# Fitting an antibody Fv to the strands of a DUF503 protein

An exposed β-sheet poses a mixed chemical problem. Charged, polar and nonpolar groups lie side by side, and a binder that strips water from a polar group must offer it another partner. Here the surface belongs to a DUF503 domain-containing protein from the Terrabacteria group.

Target sequence: MVIGVCTLELSLPAATSLKDKRQVIKSLMARLRNEFNISVAEVGAQDQKQWAVVGVACVSSDRDYAHGLLSHVVNWVQHNRLDCDLADYQVQIM

Starting antibody Fv: VH: QVQLVQSGAEVKKPGASVKVSCKASGYFFEASYINWMRQAPGQGLEWMGWIEVQEDEPTYADKFQGRVTFTLDTSISTAYMELSRLRSDDTAVYYCARSALYYQGPSLTYWGQGTLVTVSS VL: DVVMTQSPLSLPVTLGQPASISCRSSQSLVDSNGGSNLHWYLQKPGQSPQLLIYLALDRQSGVPDRFSGSGSGTDFTLKISRVEAEDVGVYYCMQSIQLPWTFGQGTKLEIK

Structure prediction before any mutation:
């Protein structure tokens, strides 16, 4: 059994309040859950109005499948028109 | 986009000190470590230590303990490295580099452009 | 300290041909999560190092897919499937399992 982990560091330059940021992040996470078979949550910078850290996880029997799935998550976040920008990310298969 | 911009080149005499700055942008500065490396002319890379930005907590490689100090000014997203009692073999390019606080298995994801420090005899 | 040993130290390559760089550590780089804490950097002439591969296997954002990493434990390899002129520089491996973090000696890749 392998566990894939992806950490997404997000910038929200247009957010003017924590409420605005939280709505954007909730929407992003809901869309990710609809597009991919993953677990997703905000894991850092929760009190920052213009930053968020989102964690994504998956379970698989196959390392290449887990890596491919998380690579698609990253690609989706990078290329969809969102109210946030992907500043950095890391993928790790455990 | 993540960027680290370092202060300009320095020429120092033996026994002096040098302070190099590293200004970060494009990411949440507090959620990171700032690492310091150096590279003597024609030589490889050497890790000098890091500072955990959120806790303002430096860690120094044993070789530099007692001569190097890492500090921060978070209001301008800037880290500093001060090396004292300079010797001619401290002549090197000094780099800052970011590693992220939240990532598993830390790497040096983004590097500054480097700062040449020359210690003239 | 963990000793990182690279080979070869000098690597002349014909444009368009593959290249392979080896890195060996004096102890295992596997963490409690099973990840190998080995990273590859390229320092192009006159530039600062840039991250290519992290955790032995994964490409940093913006790195071309002709770069790949392999290995686990103590033996690691960086491969370039087709060398291009922009790949010239010095390649370093680095371990981040134990402080102080340490680098290999570097491998200078040149076009012959």
């Amino acid at each position: 059994m392998v566990i894939g982990v992806c950490t997404l560091e997000l910038s929200l330059p247009a957010a003017t309040s924590l409420k605005d940021k939280r709505q954007v992040i909730k929407s992003l996470m809901a869309r990710l859950r609809n597009e991919f078979n993953i677990s997703v949550a905000e894991v850092g910078a929760q009190d920052q109005k213009q930053w968020a850290v989102v964690g994504v996880a998956c379970v698989s029997s196959d390392r290449d499948y887990a890596h491919g799935l998380l690579s698609h998550v990253v690609n989706w976040v990078q290329h969809n028109r969102l109210d946030c920008d992907l500043a950095d990310y890391q993928v790790q298969i455990m | 986009q993540v960027q680290l911009v370092q202060s300009g080149a320095e020429v120092k005499k033996p026994g002096a000190s040098v302070k190099v700055s590293c200004k970060a942008s494009g990411y949440f500065f507090e959620a990171s470590y700032i690492n310091w490396m150096r590279q003597a002319p024609g030589q490889g890379l050497e890790w000098m230590g890091w500072i955990e930005v959120q806790e303002d907590e430096p860690t120094y490689a044993d070789k530099f303990q007692g001569r190097v100090t890492f500090t921060l000014d978070t209001s301008i997203s800037t880290a500093y490295m001060e090396l004292s009692r300079l010797r001619s073999d401290d002549t090197a390019v000094y780099y800052c580099a970011r590693s992220a606080l939240y990532y598993q298995g830390p790497s040096l994801t983004y590097w500054g452009q480097g700062t040449l420090v020359t210690v003239s005899s | 300290d963990v000793v990182m040993t690279q080979s070869p130290l000098s690597l002349p390559v014909t444009l368009g041909q593959p290249a392979s760089i080896s890195c060996r550590s004096s102890q295992s780089l596997v963490d409690s999560n099973g990840g190998s804490n080995l990273h590859w950097y390229l320092q192009k002439p006159g530039q600062s190092p840039q991250l290519l591969i992290y955790l032995a296997l994964d490409r940093q954002s913006g790195v071309p897919d002709r770069f790949s990493g392999s290995g686990s434990g103590t033996d690691f390899t960086l491969k370039i499937s087709r060398v291009e002129a922009e790949d010239v520089g010095v390649y370093y491996c680095m371990q981040s399992i134990q402080l102080p973090w340490t680098f290999g000696q570097g491998t200078k890749l040149e076009i012959k």

All structures and effects on binding come from a predictive model and its assessment of the interface, not from measurement. Residues are numbered sequentially along each chain. Each round edits the reference, the best design so far, and is compared with it.

## Round 1: heavy-chain Tyr103Val

Valine replaces Tyr103 of CDR-H3, which lies against target Thr7, Asp88, Tyr89 and Gln90 and hydrogen-bonds to Asp88 and the Tyr89 backbone. Predicted affinity decreases, and the edit is dropped. The model cannot place this variant reliably, but in this setting valine probably gives up the tyrosine's reach and hydroxyl without compensation.

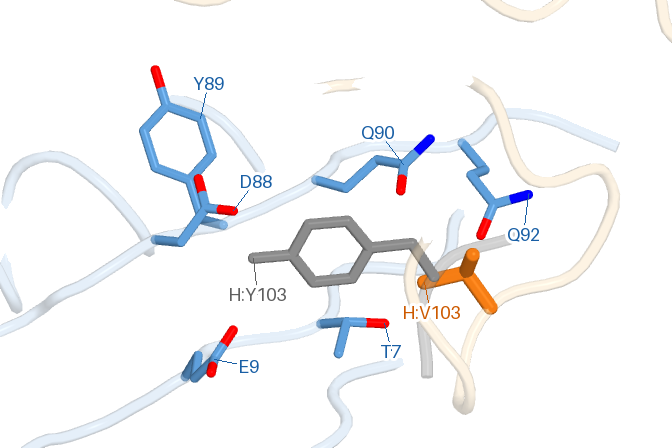
Heavy-chain Tyr103Val, with the old side chain gray, the new one orange, and target residues including Thr7, Asp88 and Gln90 blue. Each close-up shows one of several predicted models, with close polar atoms joined by dashes; some don't hold up in repeat predictions, and the text doesn't count them.

## Round 2: heavy-chain Gly105Tyr

Gly105 of CDR-H3, whose backbone hydrogen-bonds to target Gln90, becomes tyrosine. The variant ranks higher and becomes the reference. The backbone bond persists, the ring rests on target Gln90 and Gln92, and heavy-chain Gln104 reaches target Val5 and Met94. This added packing likely outweighs the loss of light-chain contacts with target Gln90 and His67.

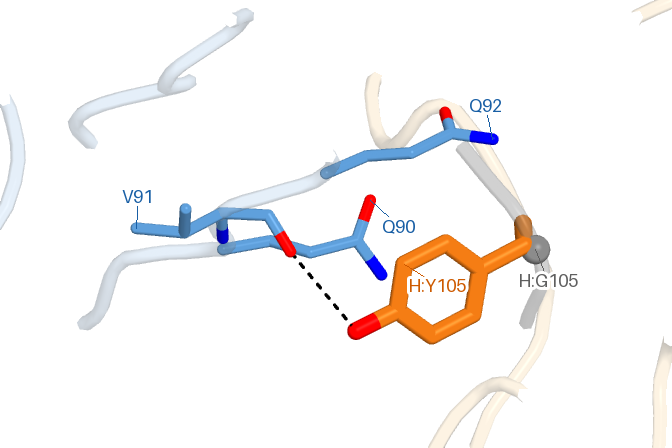
Heavy-chain Gly105Tyr beside target Gln90, Val91 and Gln92.

## Round 3: heavy-chain Phe28Tyr

This edit adds a hydroxyl to Phe28 of CDR-H1, which touches target Ala45, Gln48 and Trp51 and bonds through its backbone to Glu9. Predicted affinity is essentially unchanged, so phenylalanine stays. Tyrosine keeps the packing and exchanges the Glu9 hydrogen bond for one to Gln48, apparently an even trade.

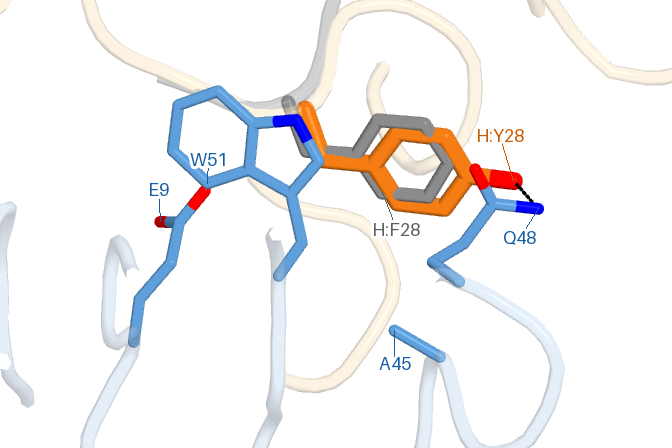
Heavy-chain Phe28Tyr with target Glu9, Ala45, Gln48 and Trp51.

## Round 4: heavy-chain Arg98Ser

At the base of CDR-H3, Arg98 forms salt bridges with target Glu9 and Asp88. Serine in its place is strongly disfavored by the calculation, and arginine remains. No dependable structure emerges, though a short, neutral side chain presumably leaves both carboxylates without their countercharge.

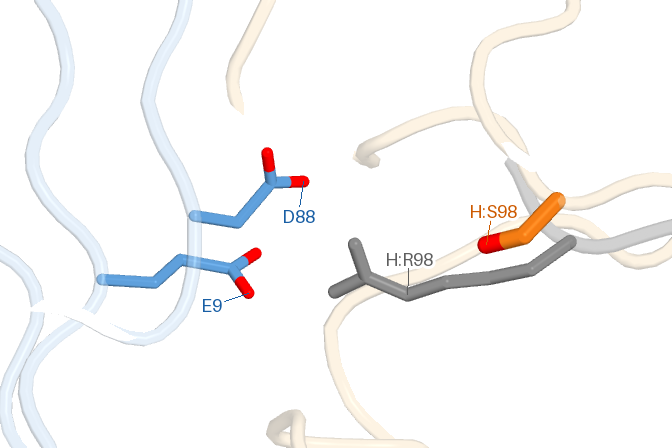
Heavy-chain Arg98Ser with target Glu9 and Asp88.

## Round 5: heavy-chain Tyr103His

Histidine offers a smaller ring where Tyr103 spans target Thr7, Asp88, Tyr89 and Gln90. The variant is predicted to bind more weakly and is set aside. Histidine still meets Thr7 and Gln90, and the light-chain contacts lost in round 2 return. The hydrogen bonds to Asp88 and Tyr89 disappear, however, suggesting that this arrangement of the loop relies on them.

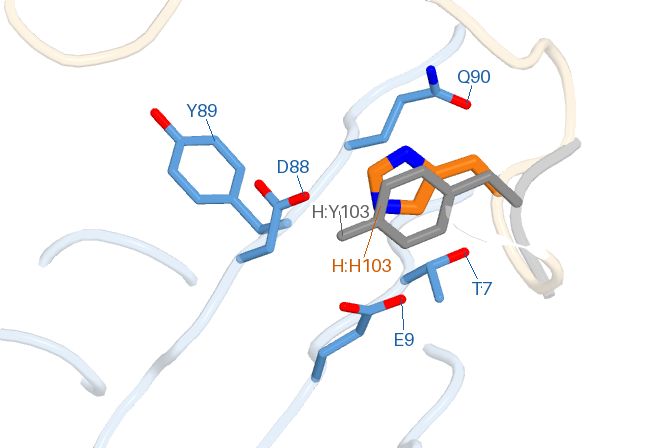
Heavy-chain Tyr103His among target Thr7, Asp88, Tyr89 and Gln90.

## Round 6: light-chain Ser61Phe

Phenylalanine replaces Ser61 of CDR-L2, which in the reference hydrogen-bonds to target Tyr89. The two designs rank about equally, and serine is kept. Packing against Tyr89 takes over from the hydrogen bond and seems to be worth about as much.

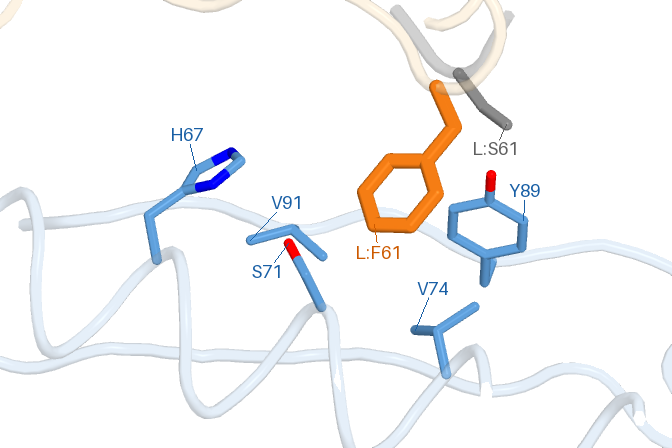
Light-chain Ser61Phe near target His67, Tyr89 and Val91.

## Round 7: heavy-chain Arg98Phe

Arg98, the partner of target Glu9 and Asp88, now changes to a bulky aromatic residue. Predicted affinity decreases sharply, leaving the reference as it is. The binding geometry is again uncertain. Since small and large neutral residues both fare badly, positive charge is the likely requirement.

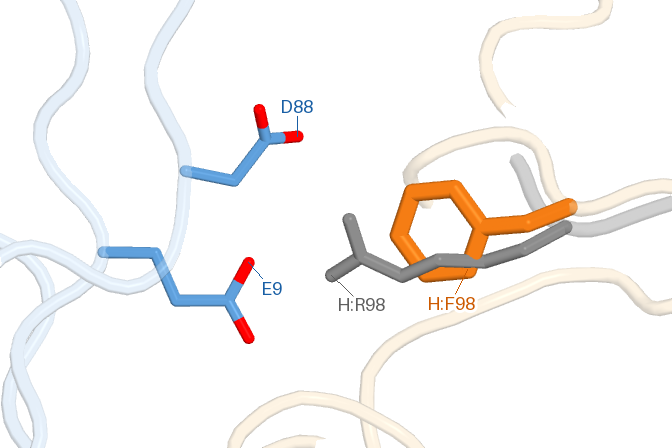
Heavy-chain Arg98Phe, laid onto the earlier design's pose, with target Glu9 and Asp88.

## Round 8: heavy-chain Tyr103Val and Ser107Tyr

Two CDR-H3 residues change together. Tyr103, which contacts target Thr7, Asp88, Tyr89 and Gln90, becomes valine, while Ser107, which only grazes Gln90, becomes tyrosine. The pair ranks far higher, and both edits enter the reference.

Val103 rests on target Gln90, and Tyr107 merely brushes Gln92, so their own contacts explain little. Elsewhere, heavy-chain Val2 meets target Asp88, heavy-chain Ala100 meets Gln90, and the heavy-chain Tyr102 backbone bonds to Thr7. The backbones of heavy-chain Gln104 and Tyr105 now bond to target Gln92 instead of Gln90, which suggests that the loop has settled differently along the strand.

Neither edit can take the credit alone. Valine ranks lower in round 1, without tyrosine at heavy-chain 105 or 107, so its effect appears to depend on its neighbors.

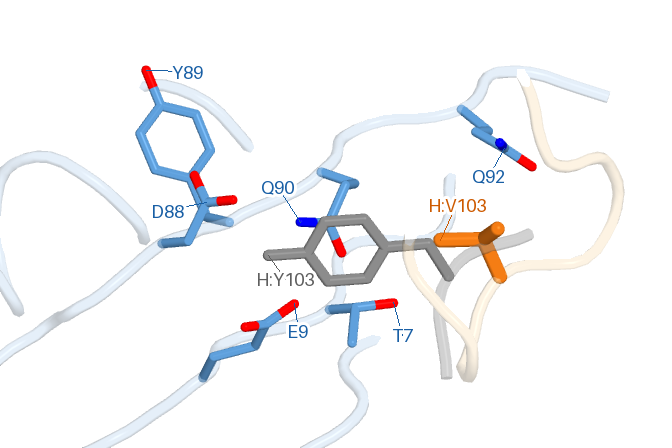
Heavy-chain Tyr103Val with target Thr7, Asp88, Gln90 and Gln92.

## Round 9: heavy-chain Tyr105Thr and light-chain Tyr54Arg

Threonine replaces heavy-chain Tyr105, which covers target Met94 and makes a backbone bond to Gln92. Arginine replaces light-chain Tyr54, a framework residue hydrogen-bonded to the target Val91 backbone. The calculation strongly disfavors the combination, and neither edit is kept.

Thr105 hydrogen-bonds to target Gln90 and Gln92 but leaves Met94, while Arg54 loses the Val91 bond and hardly reaches Tyr89. The new contacts, including some elsewhere in CDR-H3, apparently cannot repay the losses, although the cost cannot be assigned to either edit.

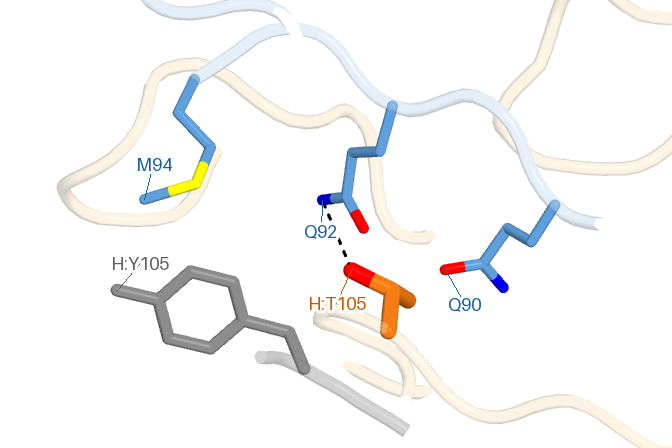
Heavy-chain Tyr105Thr beside target Gln90, Gln92 and Met94.

## Round 10: light-chain Asp58Leu

Asp58 of CDR-L2, now in a salt bridge with Arg63 on a target helix, becomes leucine. The variant is predicted to bind much more weakly and is discarded. Leucine lies against target His67, while light-chain Leu57 loses Arg63, light-chain Tyr54 loses its Val91 bond, and heavy-chain Tyr105 loses Met94. The charge pair may help hold these other contacts in place.

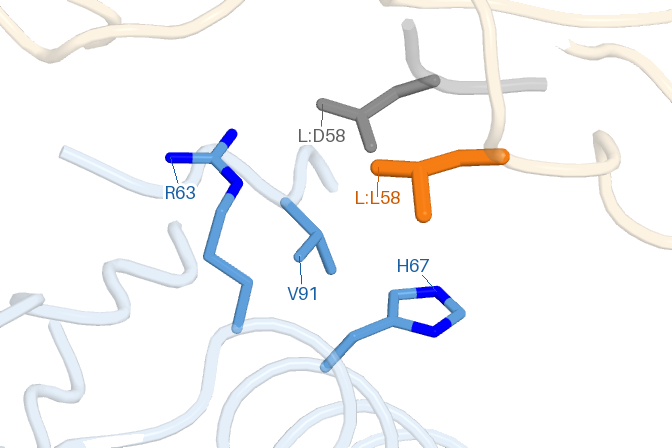
Light-chain Asp58Leu with target Arg63, His67 and Val91.

## Round 11: heavy-chain Gln104Ile

Isoleucine replaces Gln104 of CDR-H3, which touches target Met94 and bonds through its backbone to Gln92. Predicted affinity increases greatly, making this the reference. Ile104 keeps both interactions and adds target Val5. Heavy-chain Tyr102 and Tyr105 gain packing on target Val43 and Gln92, respectively, though light-chain Asn33 slips from Met94. A branched hydrocarbon probably suits the nonpolar Val5 and Met94 better than an amide, which is costly to remove from water.

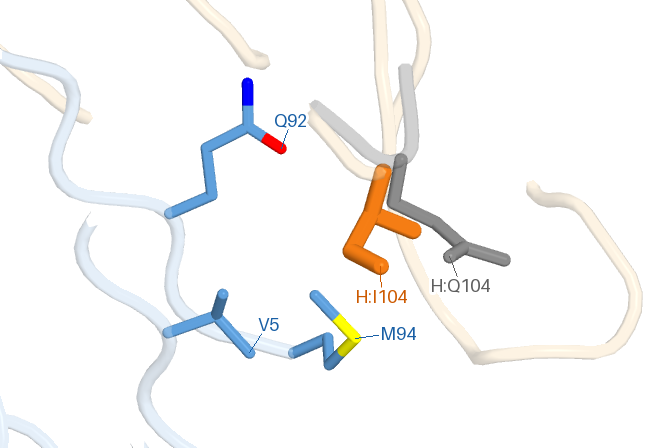
Heavy-chain Gln104Ile with target Val5, Gln92 and Met94.

## Round 12: light-chain Asp58Leu

Leucine is tried on the new reference, where Asp58 still pairs with target Arg63. The variant ranks lower, so aspartate stays. Leucine only skims target His67 and residues 91 to 93, and light-chain Leu57 again loses Arg63. The penalty is smaller than in round 10, but its recurrence points to the missing salt bridge.

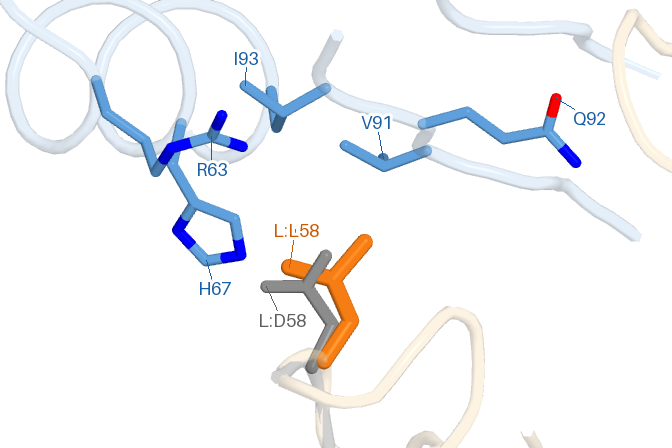
Light-chain Asp58Leu near target Arg63, His67, Val91, Gln92 and Ile93.

## Round 13: heavy-chain Ala100Pro

Proline replaces Ala100 of CDR-H3, which sits against target Gln90. The edit is disfavored by the calculation and is not retained. Proline touches the same residue, so the contacts do not explain the result; its constrained backbone may fit the loop poorly.

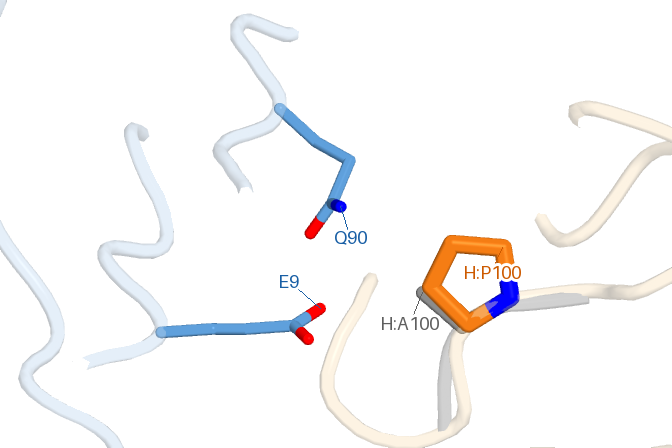
Heavy-chain Ala100Pro with target Glu9 and Gln90.

## Round 14: heavy-chain Val103Gln and light-chain Asn33Gly

Heavy-chain Val103, now against target Gln90 and Gln92, becomes glutamine, and Asn33 of CDR-L1, at the fringe of target Met94, becomes glycine. Predicted affinity decreases steeply, and the reference stands. Gln103 keeps only Gln90, while Gly33 remains peripheral. Heavy-chain Tyr102 loses target Thr7 and Val43, and heavy-chain Tyr105 loses its packing on Gln92. The longer side chain may unsettle CDR-H3, but the glycine could also contribute.

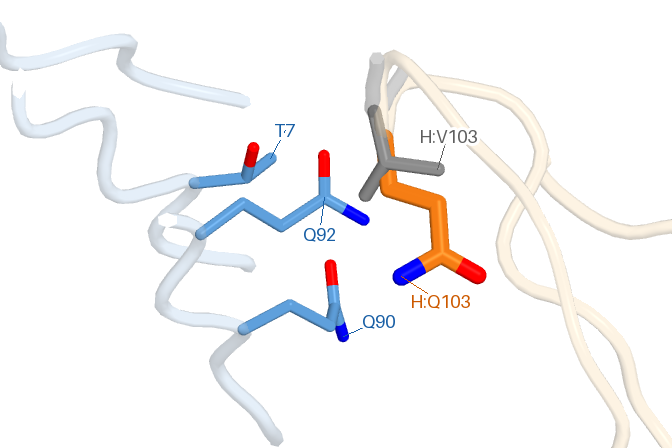
Heavy-chain Val103Gln among target Thr7, Gln90 and Gln92.

## Round 15: heavy-chain Tyr105Ser

Serine replaces Tyr105, whose ring lies across target Gln92 and Met94. The variant ranks lower, and tyrosine is retained. The backbone bond to Gln92 survives, but the packing is lost, and light-chain Asn33 regains Met94. As in round 2, the ring appears to supply coverage that a small residue cannot.

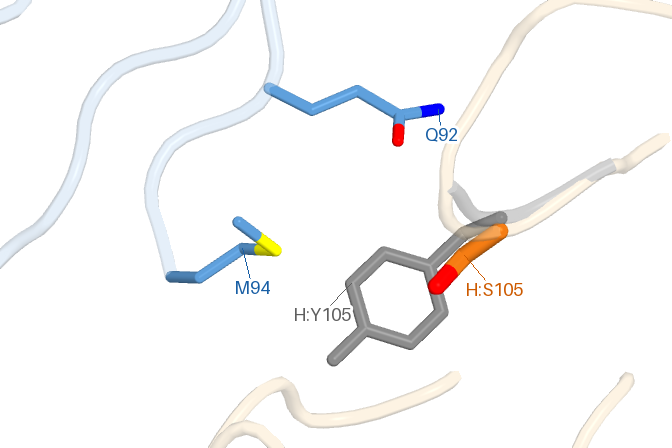
Heavy-chain Tyr105Ser beside target Gln92 and Met94.

## Heavy-chain Tyr103Val, Gln104Ile, Gly105Tyr and Ser107Tyr together

The best design is the reference from round 11. With these four CDR-H3 edits, it is predicted to bind far more tightly than the starting Fv, through a confidently modelled interface.

Final design: VH: QVQLVQSGAEVKKPGASVKVSCKASGYFFEASYINWMRQAPGQGLEWMGWIEVQEDEPTYADKFQGRVTFTLDTSISTAYMELSRLRSDDTAVYYCARSALYVIYPYLTYWGQGTLVTVSS VL: DVVMTQSPLSLPVTLGQPASISCRSSQSLVDSNGGSNLHWYLQKPGQSPQLLIYLALDRQSGVPDRFSGSGSGTDFTLKISRVEAEDVGVYYCMQSIQLPWTFGQGTKLEIK

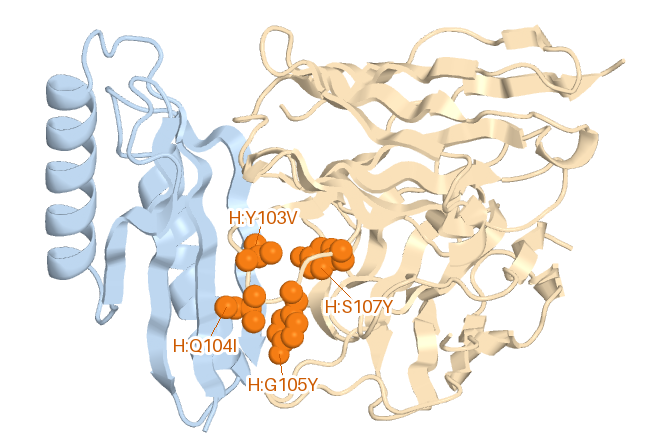
The final complex, with the target pale blue, the binder pale orange, and side chains that differ from the start as orange spheres.

## What this target wants from a binder

The predictions favor a CDR-H3 whose backbone hydrogen-bonds to target Thr7 and Gln92 while its side chains cover the sheet. In the heavy chain, this means a branched nonpolar residue at 104 for target Val5 and Met94, and an aromatic ring at 105 for Gln92 and Met94. Valine at 103 is favored in the company of tyrosines at 105 and 107. Heavy-chain Tyr102 and Tyr110 also contact the target, but no round tests them.

Complementary charges flank this loop: heavy-chain Arg98 for target Glu9 and Asp88, and light-chain Asp58 for target Arg63. There is more latitude at heavy-chain 28, which accepts phenylalanine or tyrosine, and light-chain 61, which accepts serine or phenylalanine.

The calculations argue against neutralizing either charge, shrinking heavy-chain 105, or placing proline at heavy-chain 100. Histidine at heavy-chain 103 is disfavored in the earlier loop arrangement. Glutamine there and arginine in place of light-chain Tyr54 also call for caution, although each is tested only alongside another edit.